# Fitting a helical minibinder to a DUF3850 domain

A surface of β-strands and loops poses a mixed chemical problem. At this site on a DUF3850 domain-containing protein, hydrophobic side chains lie among charged ones and exposed backbone groups, so a binder must cover nonpolar surface without stranding polar atoms. The starting design was a helical minibinder of 94 residues.

Target sequence: MPKIHDLKILPTYFDDVAKGRKTFELRFDDRGYFEGDLLLLREWENGTYTGRRVVVKVTYILKGFDGLKDGWVILSIKRVKGGLK

Starting binder sequence: PESLNTRMDRIMLESLYRLRRDQARAVEQGESVDELRRLGRESYRRFVREMAEAVRNASPAHKASAAEPIDQYRAAVPYLTEVYAEELERRRAQ

Predicted structure:
């Protein structure tokens, strides 16, 4: 069952994700991320939400890798595309 | 008082959670893929209605800001529907 995560993202990273250039997120995993989950990435700057947002799906999770600090994961992400049938 | 940005984000989150809950329940109850799609269409129509209500008295620029979340939601619905349709088919194949 996909979870839906509400996450803050800084403007420069927001733009790169929205364009499809940045295809990953580095996050501290409180043991709640799974492949297939949705992330609602809300642009946040100067203590407030700017009103831009993007929905992405988690396509792969790298965790337990020696090069990552304990508890941190890399989430592969892709913008959700499609239309109603 | 809730800002427009916060209200639109709340509508997005609540709509996604409600659709997920309703589609998951439909799978648990052995409903059809057509029912999953119906729930998706109903969720989308409600989302568009709630977004229109949220921006009804806003400036033209702020009204235009609802187009992007409507586009995002239009894409998220079929994604969730297909995830649950695959789960439903998997249960039937057992």

All structures and changes in binding described here were predicted by computation, and none was checked by measurement. Each mutant was made from the running best, initially the starting design, and compared with it.

## 1. A76G

Ala76, in binder helix 3, only grazed the target's Val80. Replacing it with glycine was predicted to diminish binding greatly. Gly76 kept that marginal contact, and binder Tyr79 gained packing on target Gly36, so the contacts did not explain the loss. Glycine's flexibility may have destabilized the helix.

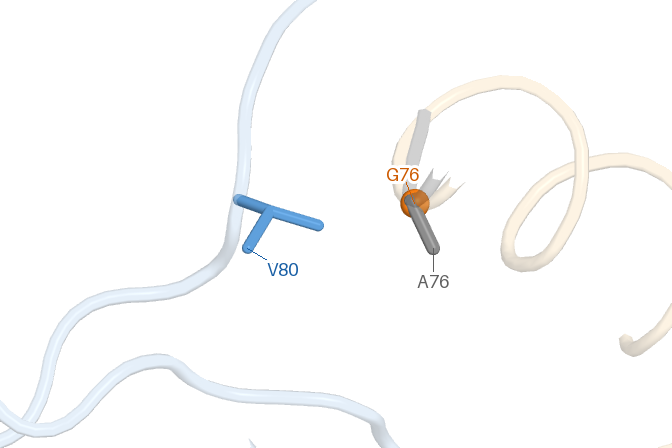
A76G beside Val80, with the old side chain in gray, the new one in orange and target residues in blue. These views use one predicted model apiece and draw its polar contacts as dashes; the description keeps to bonds found in a majority of the models.

## 2. Q72N

The binder's Gln72, also in helix 3, packed against target Val54 and hydrogen-bonded to the backbone of Val55. The asparagine mutant ranked far lower and could not be placed reliably on the target. Asparagine carries the same amide on a shorter chain, which probably could not reach the strand.

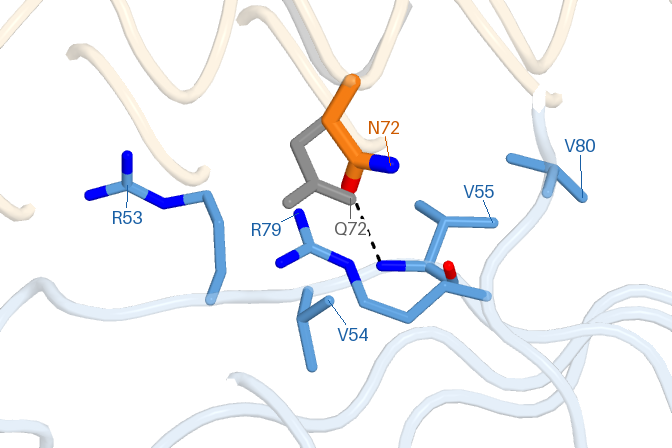
Q72N with the target's Arg53, Val54 and Val55.

## 3. E68D

Glu68 of binder helix 3 made only glancing contact with target Arg53. With aspartate in its place, predicted binding was improved.

Asp68 brushed target Arg53 and Arg79, and the neighboring Pro69 now packed on Arg53. Meanwhile, binder Met12 lost its packing on target Leu40, as did Tyr44 and Val77 on target Leu84. The shorter side chain may have held its negative charge more suitably near the arginines, although such light contacts left the cause uncertain. This mutant became the running best, and E68D was carried forward.

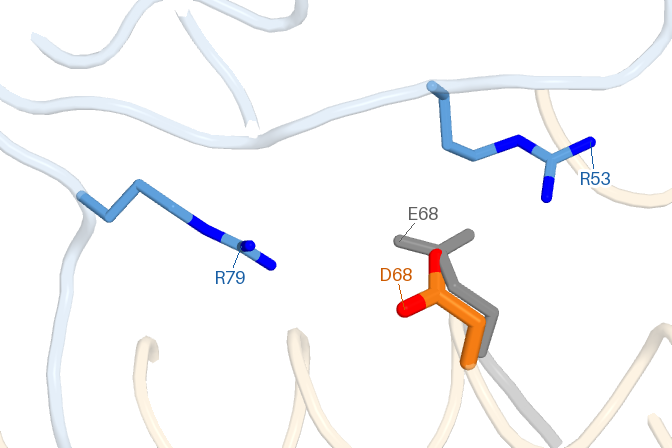
E68D near the target's Arg53 and Arg79.

## 4. L13Y

In binder helix 1, Leu13 rested on target Asp6 and Leu40. Tyrosine here was computed to be unfavorable. Tyr13 kept both partners, but binder Tyr17 lost its hydrogen bond and packing with target Ile4, and Pro69 lost its packing on Arg53. The bulky ring probably disturbed the fit one helical turn away.

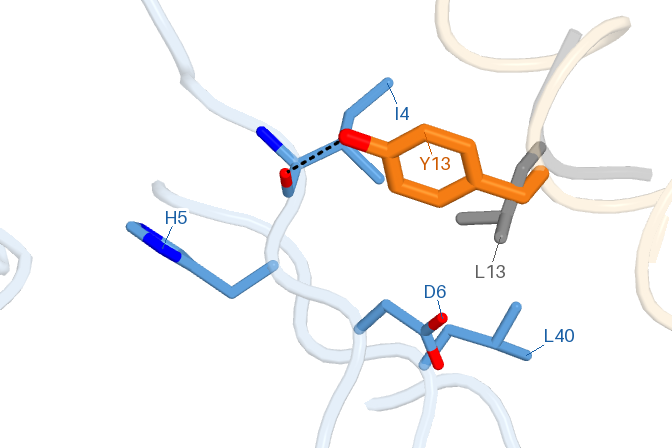
L13Y among the target's Ile4, His5, Asp6 and Leu40.

## 5. L80F

Leu80 of binder helix 3 lay against target Pro2 and Leu38. Changing it to phenylalanine was predicted to be very harmful. The ring retained these contacts and reached target Ile4, while binder Tyr79 added packing on Gly36. More contact did not mean a better fit, perhaps because the rigid ring crowded a space suited to leucine.

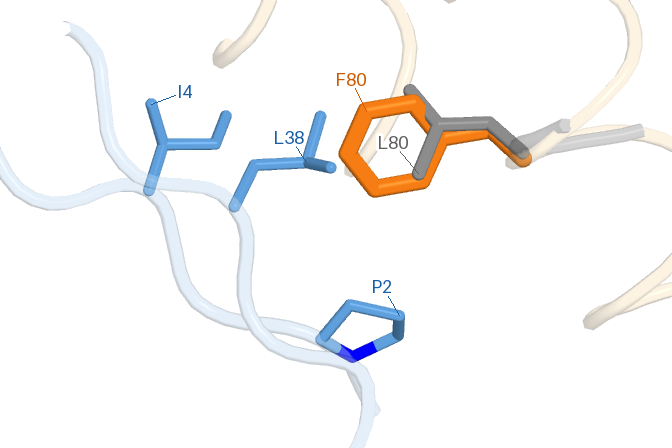
L80F with the target's Pro2, Ile4 and Leu38.

## 6. Y17F

The binder's Tyr17, in helix 1, packed on target Ile4 and hydrogen-bonded to its backbone. Phenylalanine, which lacks only the hydroxyl, greatly reduced predicted binding. The ring still packed on Ile4, but the hydrogen bond was gone, along with Pro69's contact with target Arg53. New packing by binder Met12 on Leu40 and Val27 on Met1 did not compensate, suggesting that the hydroxyl was an important anchor.

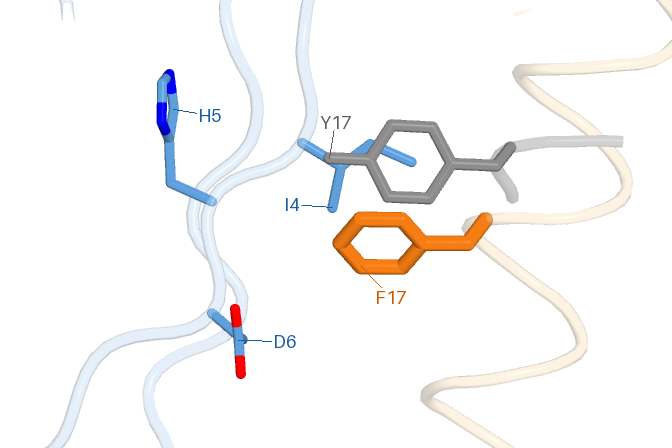
Y17F beside the target's Ile4, His5 and Asp6.

## 7. Y79M

Tyr79 of binder helix 3 packed on target Leu38, Lys57 and Val80 and hydrogen-bonded to the backbone of Gly36. The methionine mutant ranked far lower, with no trustworthy model of the complex. Methionine offers neither a broad ring nor a hydroxyl, and either loss could have been responsible.

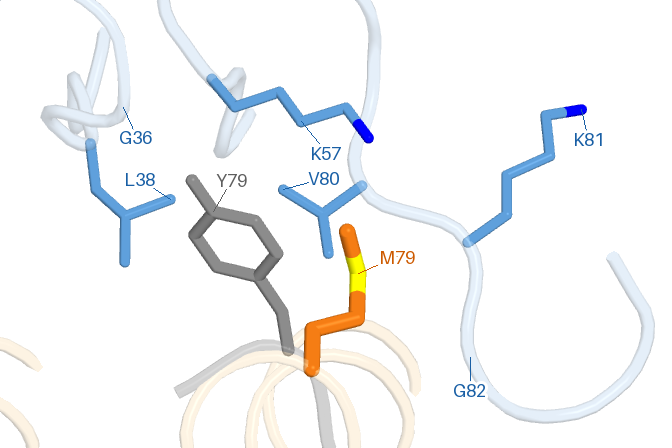
Y79M laid onto the earlier design's pose, with the target's Gly36, Leu38, Lys57 and Val80.

## 8. N5Q

Early in binder helix 1, Asn5 hydrogen-bonded to the backbone of target Thr50 and packed on Gly51. Lengthening it to glutamine was predicted to diminish binding. Gln5 still touched Gly51 but bonded to Arg53 instead, and binder Glu87 gained packing on target Met1. The shorter amide seemed better matched to the loop backbone.

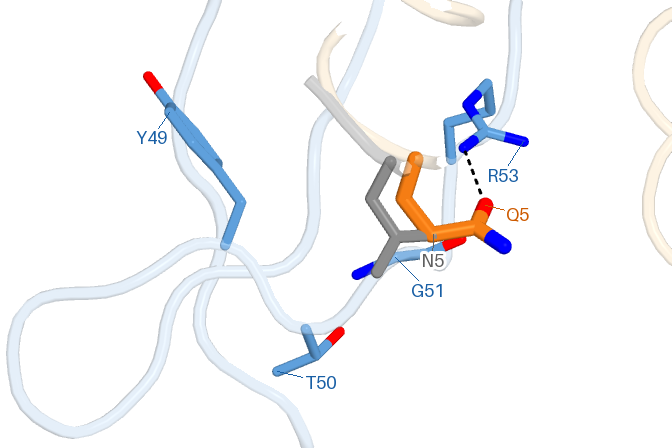
N5Q near the target's Thr50, Gly51 and Arg53.

## 9. L13M

Methionine was next substituted for binder Leu13, which packed on target Asp6 and Leu40. The mutation was computed to be strongly unfavorable. Met13 kept only Leu40, and binder Pro69 no longer packed on Arg53. A flexible, unbranched chain presumably filled this space less well than compact leucine.

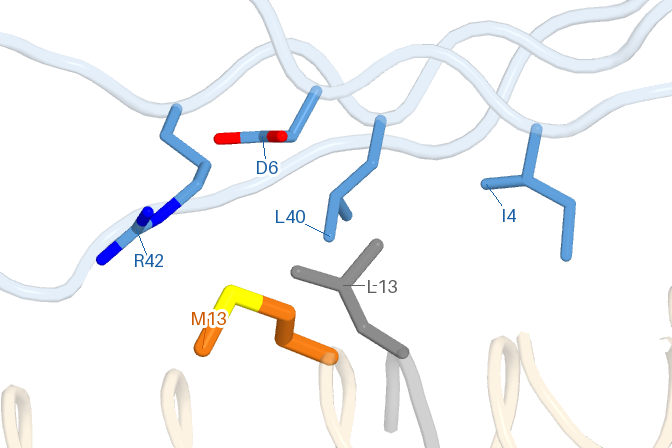
L13M with the target's Ile4, Asp6 and Leu40.

## 10. R20K

Arg20 of binder helix 1 packed on target Met1 and Ile4 and hydrogen-bonded to the backbone of Pro2. With lysine, predicted binding was reduced. Lys20 packed on Pro2 and Ile4 but made no such bond, and binder Glu87 now touched Met1 in its place. Since the charge was preserved, arginine's reach and hydrogen-bonding guanidinium group were probably what mattered.

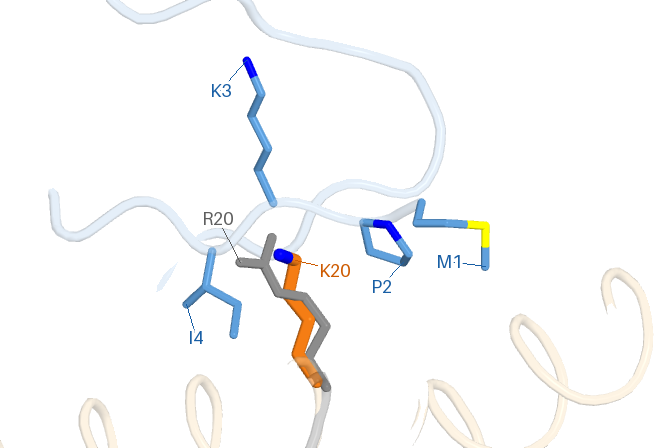
R20K alongside the target's Met1, Pro2 and Ile4.

## 11. A76E

Binder Ala76, barely in contact with target Val80, was changed to glutamate. This mutant ranked far lower, and its placement on the target was uncertain. A larger, charged group may have been hard to accommodate beside valine. Together with A76G, this suggested a need for a small, helix-favoring residue.

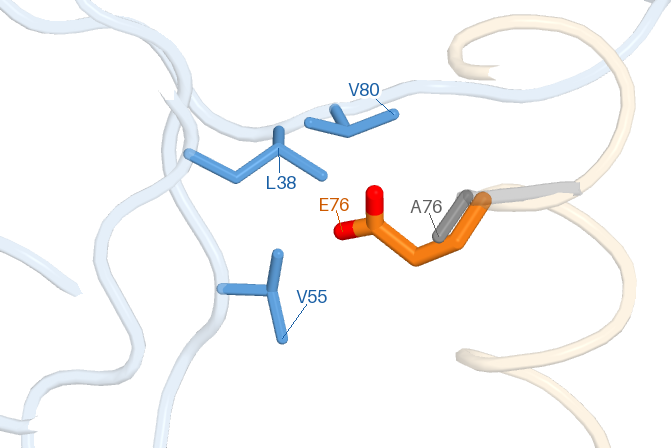
A76E laid onto the earlier design's pose, near the target's Leu38, Val55 and Val80.

## 12. D9I

Asp9 of binder helix 1 packed against target Arg42 and Arg53 and formed salt bridges with both. Isoleucine was predicted to be very harmful, and no dependable bound arrangement emerged. A hydrocarbon side chain would have left the arginines without this negatively charged partner.

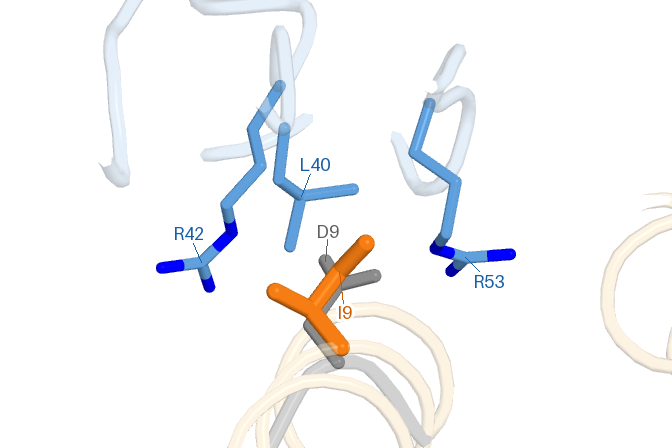
D9I laid onto the earlier design's pose, with the target's Leu40, Arg42 and Arg53.

## 13. D9N

The same binder aspartate, bridging target Arg42 and Arg53, was replaced by the similarly shaped but neutral asparagine. Predicted binding was sharply reduced. Asn9 packed on Arg42 and hydrogen-bonded to Arg53, and binder Met12 regained target Leu40, but the salt bridges were lost. Both mutations at this position thus pointed to the importance of charge.

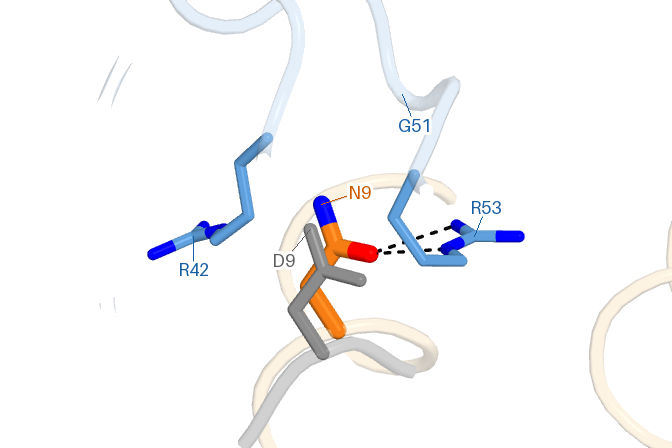
D9N with the target's Arg42 and Arg53.

## 14. L16Q

Leu16, in binder helix 1, made hydrophobic contact with target Ile4. Glutamine here was computed to be highly unfavorable and gave no credible docked structure. Burying an amide against isoleucine would cost it its bonds to water, a likely reason for the result.

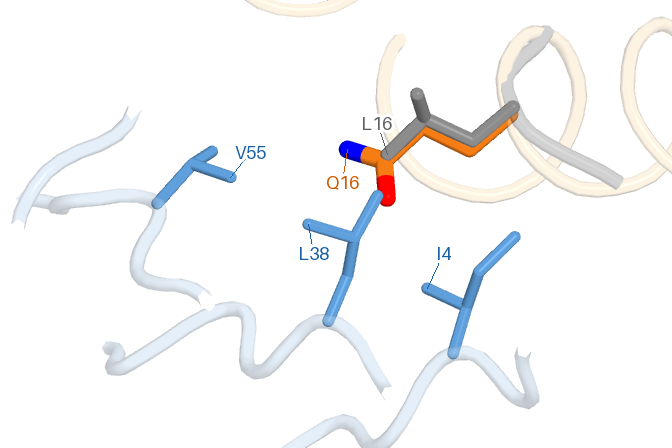
L16Q laid onto the earlier design's pose, with the target's Ile4, Leu38 and Val55.

## 15. L13F

Phenylalanine was substituted for binder Leu13, the residue resting on target Asp6 and Leu40. The mutant ranked lower. Phe13 kept those contacts and added Ile4 and His5, while binder Met12 gained Leu40 and Arg20 gained Pro2. As with L13Y, however, Tyr17 lost its hydrogen bond and packing with target Ile4, implicating the ring rather than tyrosine's hydroxyl. Leucine's shape appeared to fit better than either aromatic or methionine.

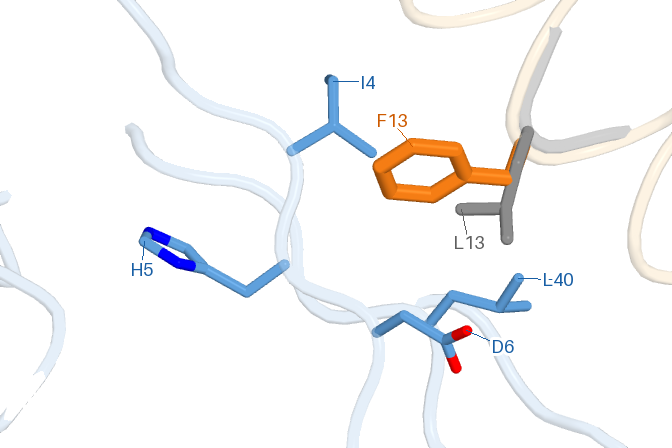
L13F among the target's Ile4, His5, Asp6 and Leu40.

## 16. R20L

Binder Arg20, which bonded to the backbone of target Pro2 and packed on Met1 and Ile4, was changed to leucine. This was predicted to diminish binding severely, and the complex could not be modelled with confidence. Leucine cannot donate a side-chain hydrogen bond and also lacks the length and charge that lysine retained, which may explain the larger penalty.

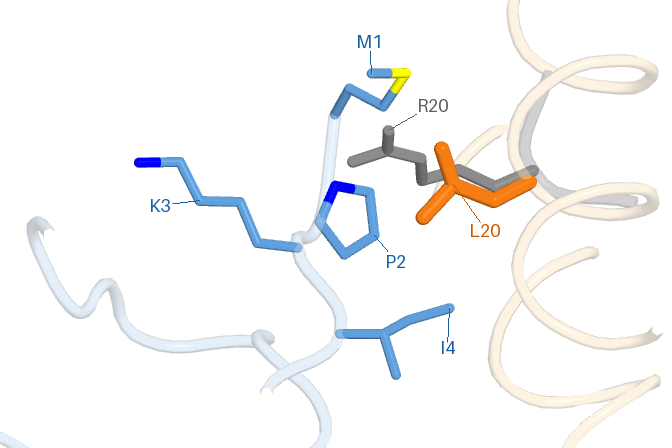
R20L laid onto the earlier design's pose, beside the target's Met1, Pro2 and Ile4.

## 17. P69A

Pro69 of binder helix 3 packed against target Arg53 in the running best. Alanine at this position was predicted to boost binding.

Ala69 kept that contact. Binder Asn5 gained a hydrogen bond to the backbone of target Tyr49, Arg20 gained packing on Pro2, and Tyr44 returned to Leu84. Packing was lost between binder Asp9 and Arg53, Leu13 and Asp6, and Arg20 and Ile4. Alanine restores the backbone NH that proline lacks, so a more regular helix may have settled better against the target. P69A was carried forward.

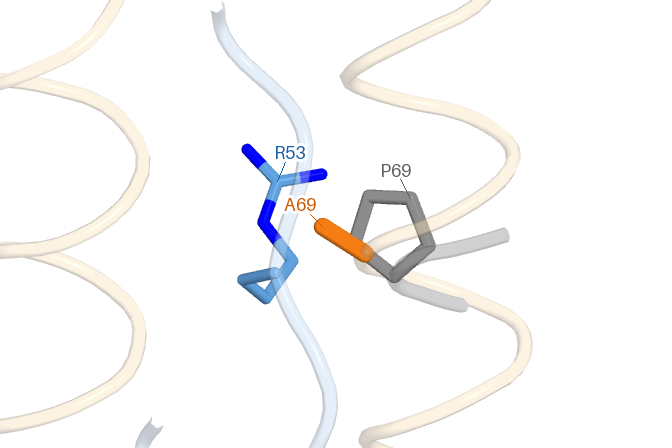
P69A against the target's Arg53.

## What this target wants from a binder

The best design combined E68D and P69A. It ranked far higher than the starting design, and its interface was predicted with confidence.

Final binder sequence: PESLNTRMDRIMLESLYRLRRDQARAVEQGESVDELRRLGRESYRRFVREMAEAVRNASPAHKASAADAIDQYRAAVPYLTEVYAEELERRRAQ

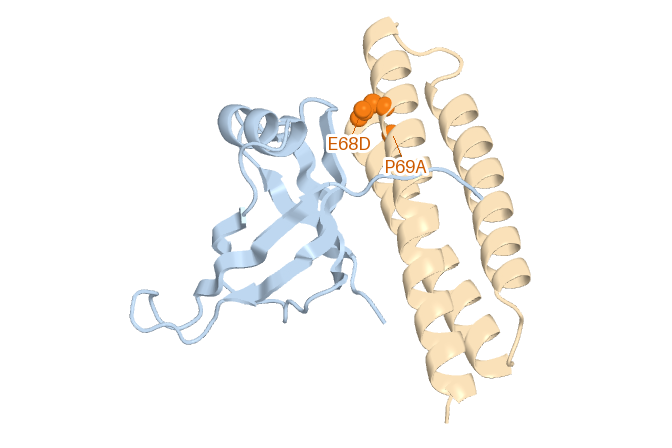
The final complex, with the target in pale blue, the binder in pale orange and the side chains changed by E68D and P69A as orange spheres.

The predictions favored negative charge facing the target's arginines. Binder Asp9 paired with Arg42 and Arg53, and in the final model Asp68 also formed a salt bridge with Arg53.

They also favored polar side chains of the right reach for the target's backbone. In the final model, binder Asn5 bonded to Tyr49, Tyr17 to Ile4, Arg20 to Pro2, Gln72 to Arg53 and Val55, and Tyr79 to Gly36. Even conservative replacements at such positions reduced predicted binding.

For hydrophobic packing, leucine was preferred to every alternative tried at binder positions 13 and 16, against target Ile4, and at 80, against Leu38. Small, helix-favoring alanine suited positions 69 and 76.

The predictions argued against aromatic rings at 13 or 80, methionine at 13, a polar group at 16, glycine or glutamate at 76, and any loss of charge at 9. Extra contacts were a poor exchange when they came at the cost of a hydrogen bond to the target's backbone.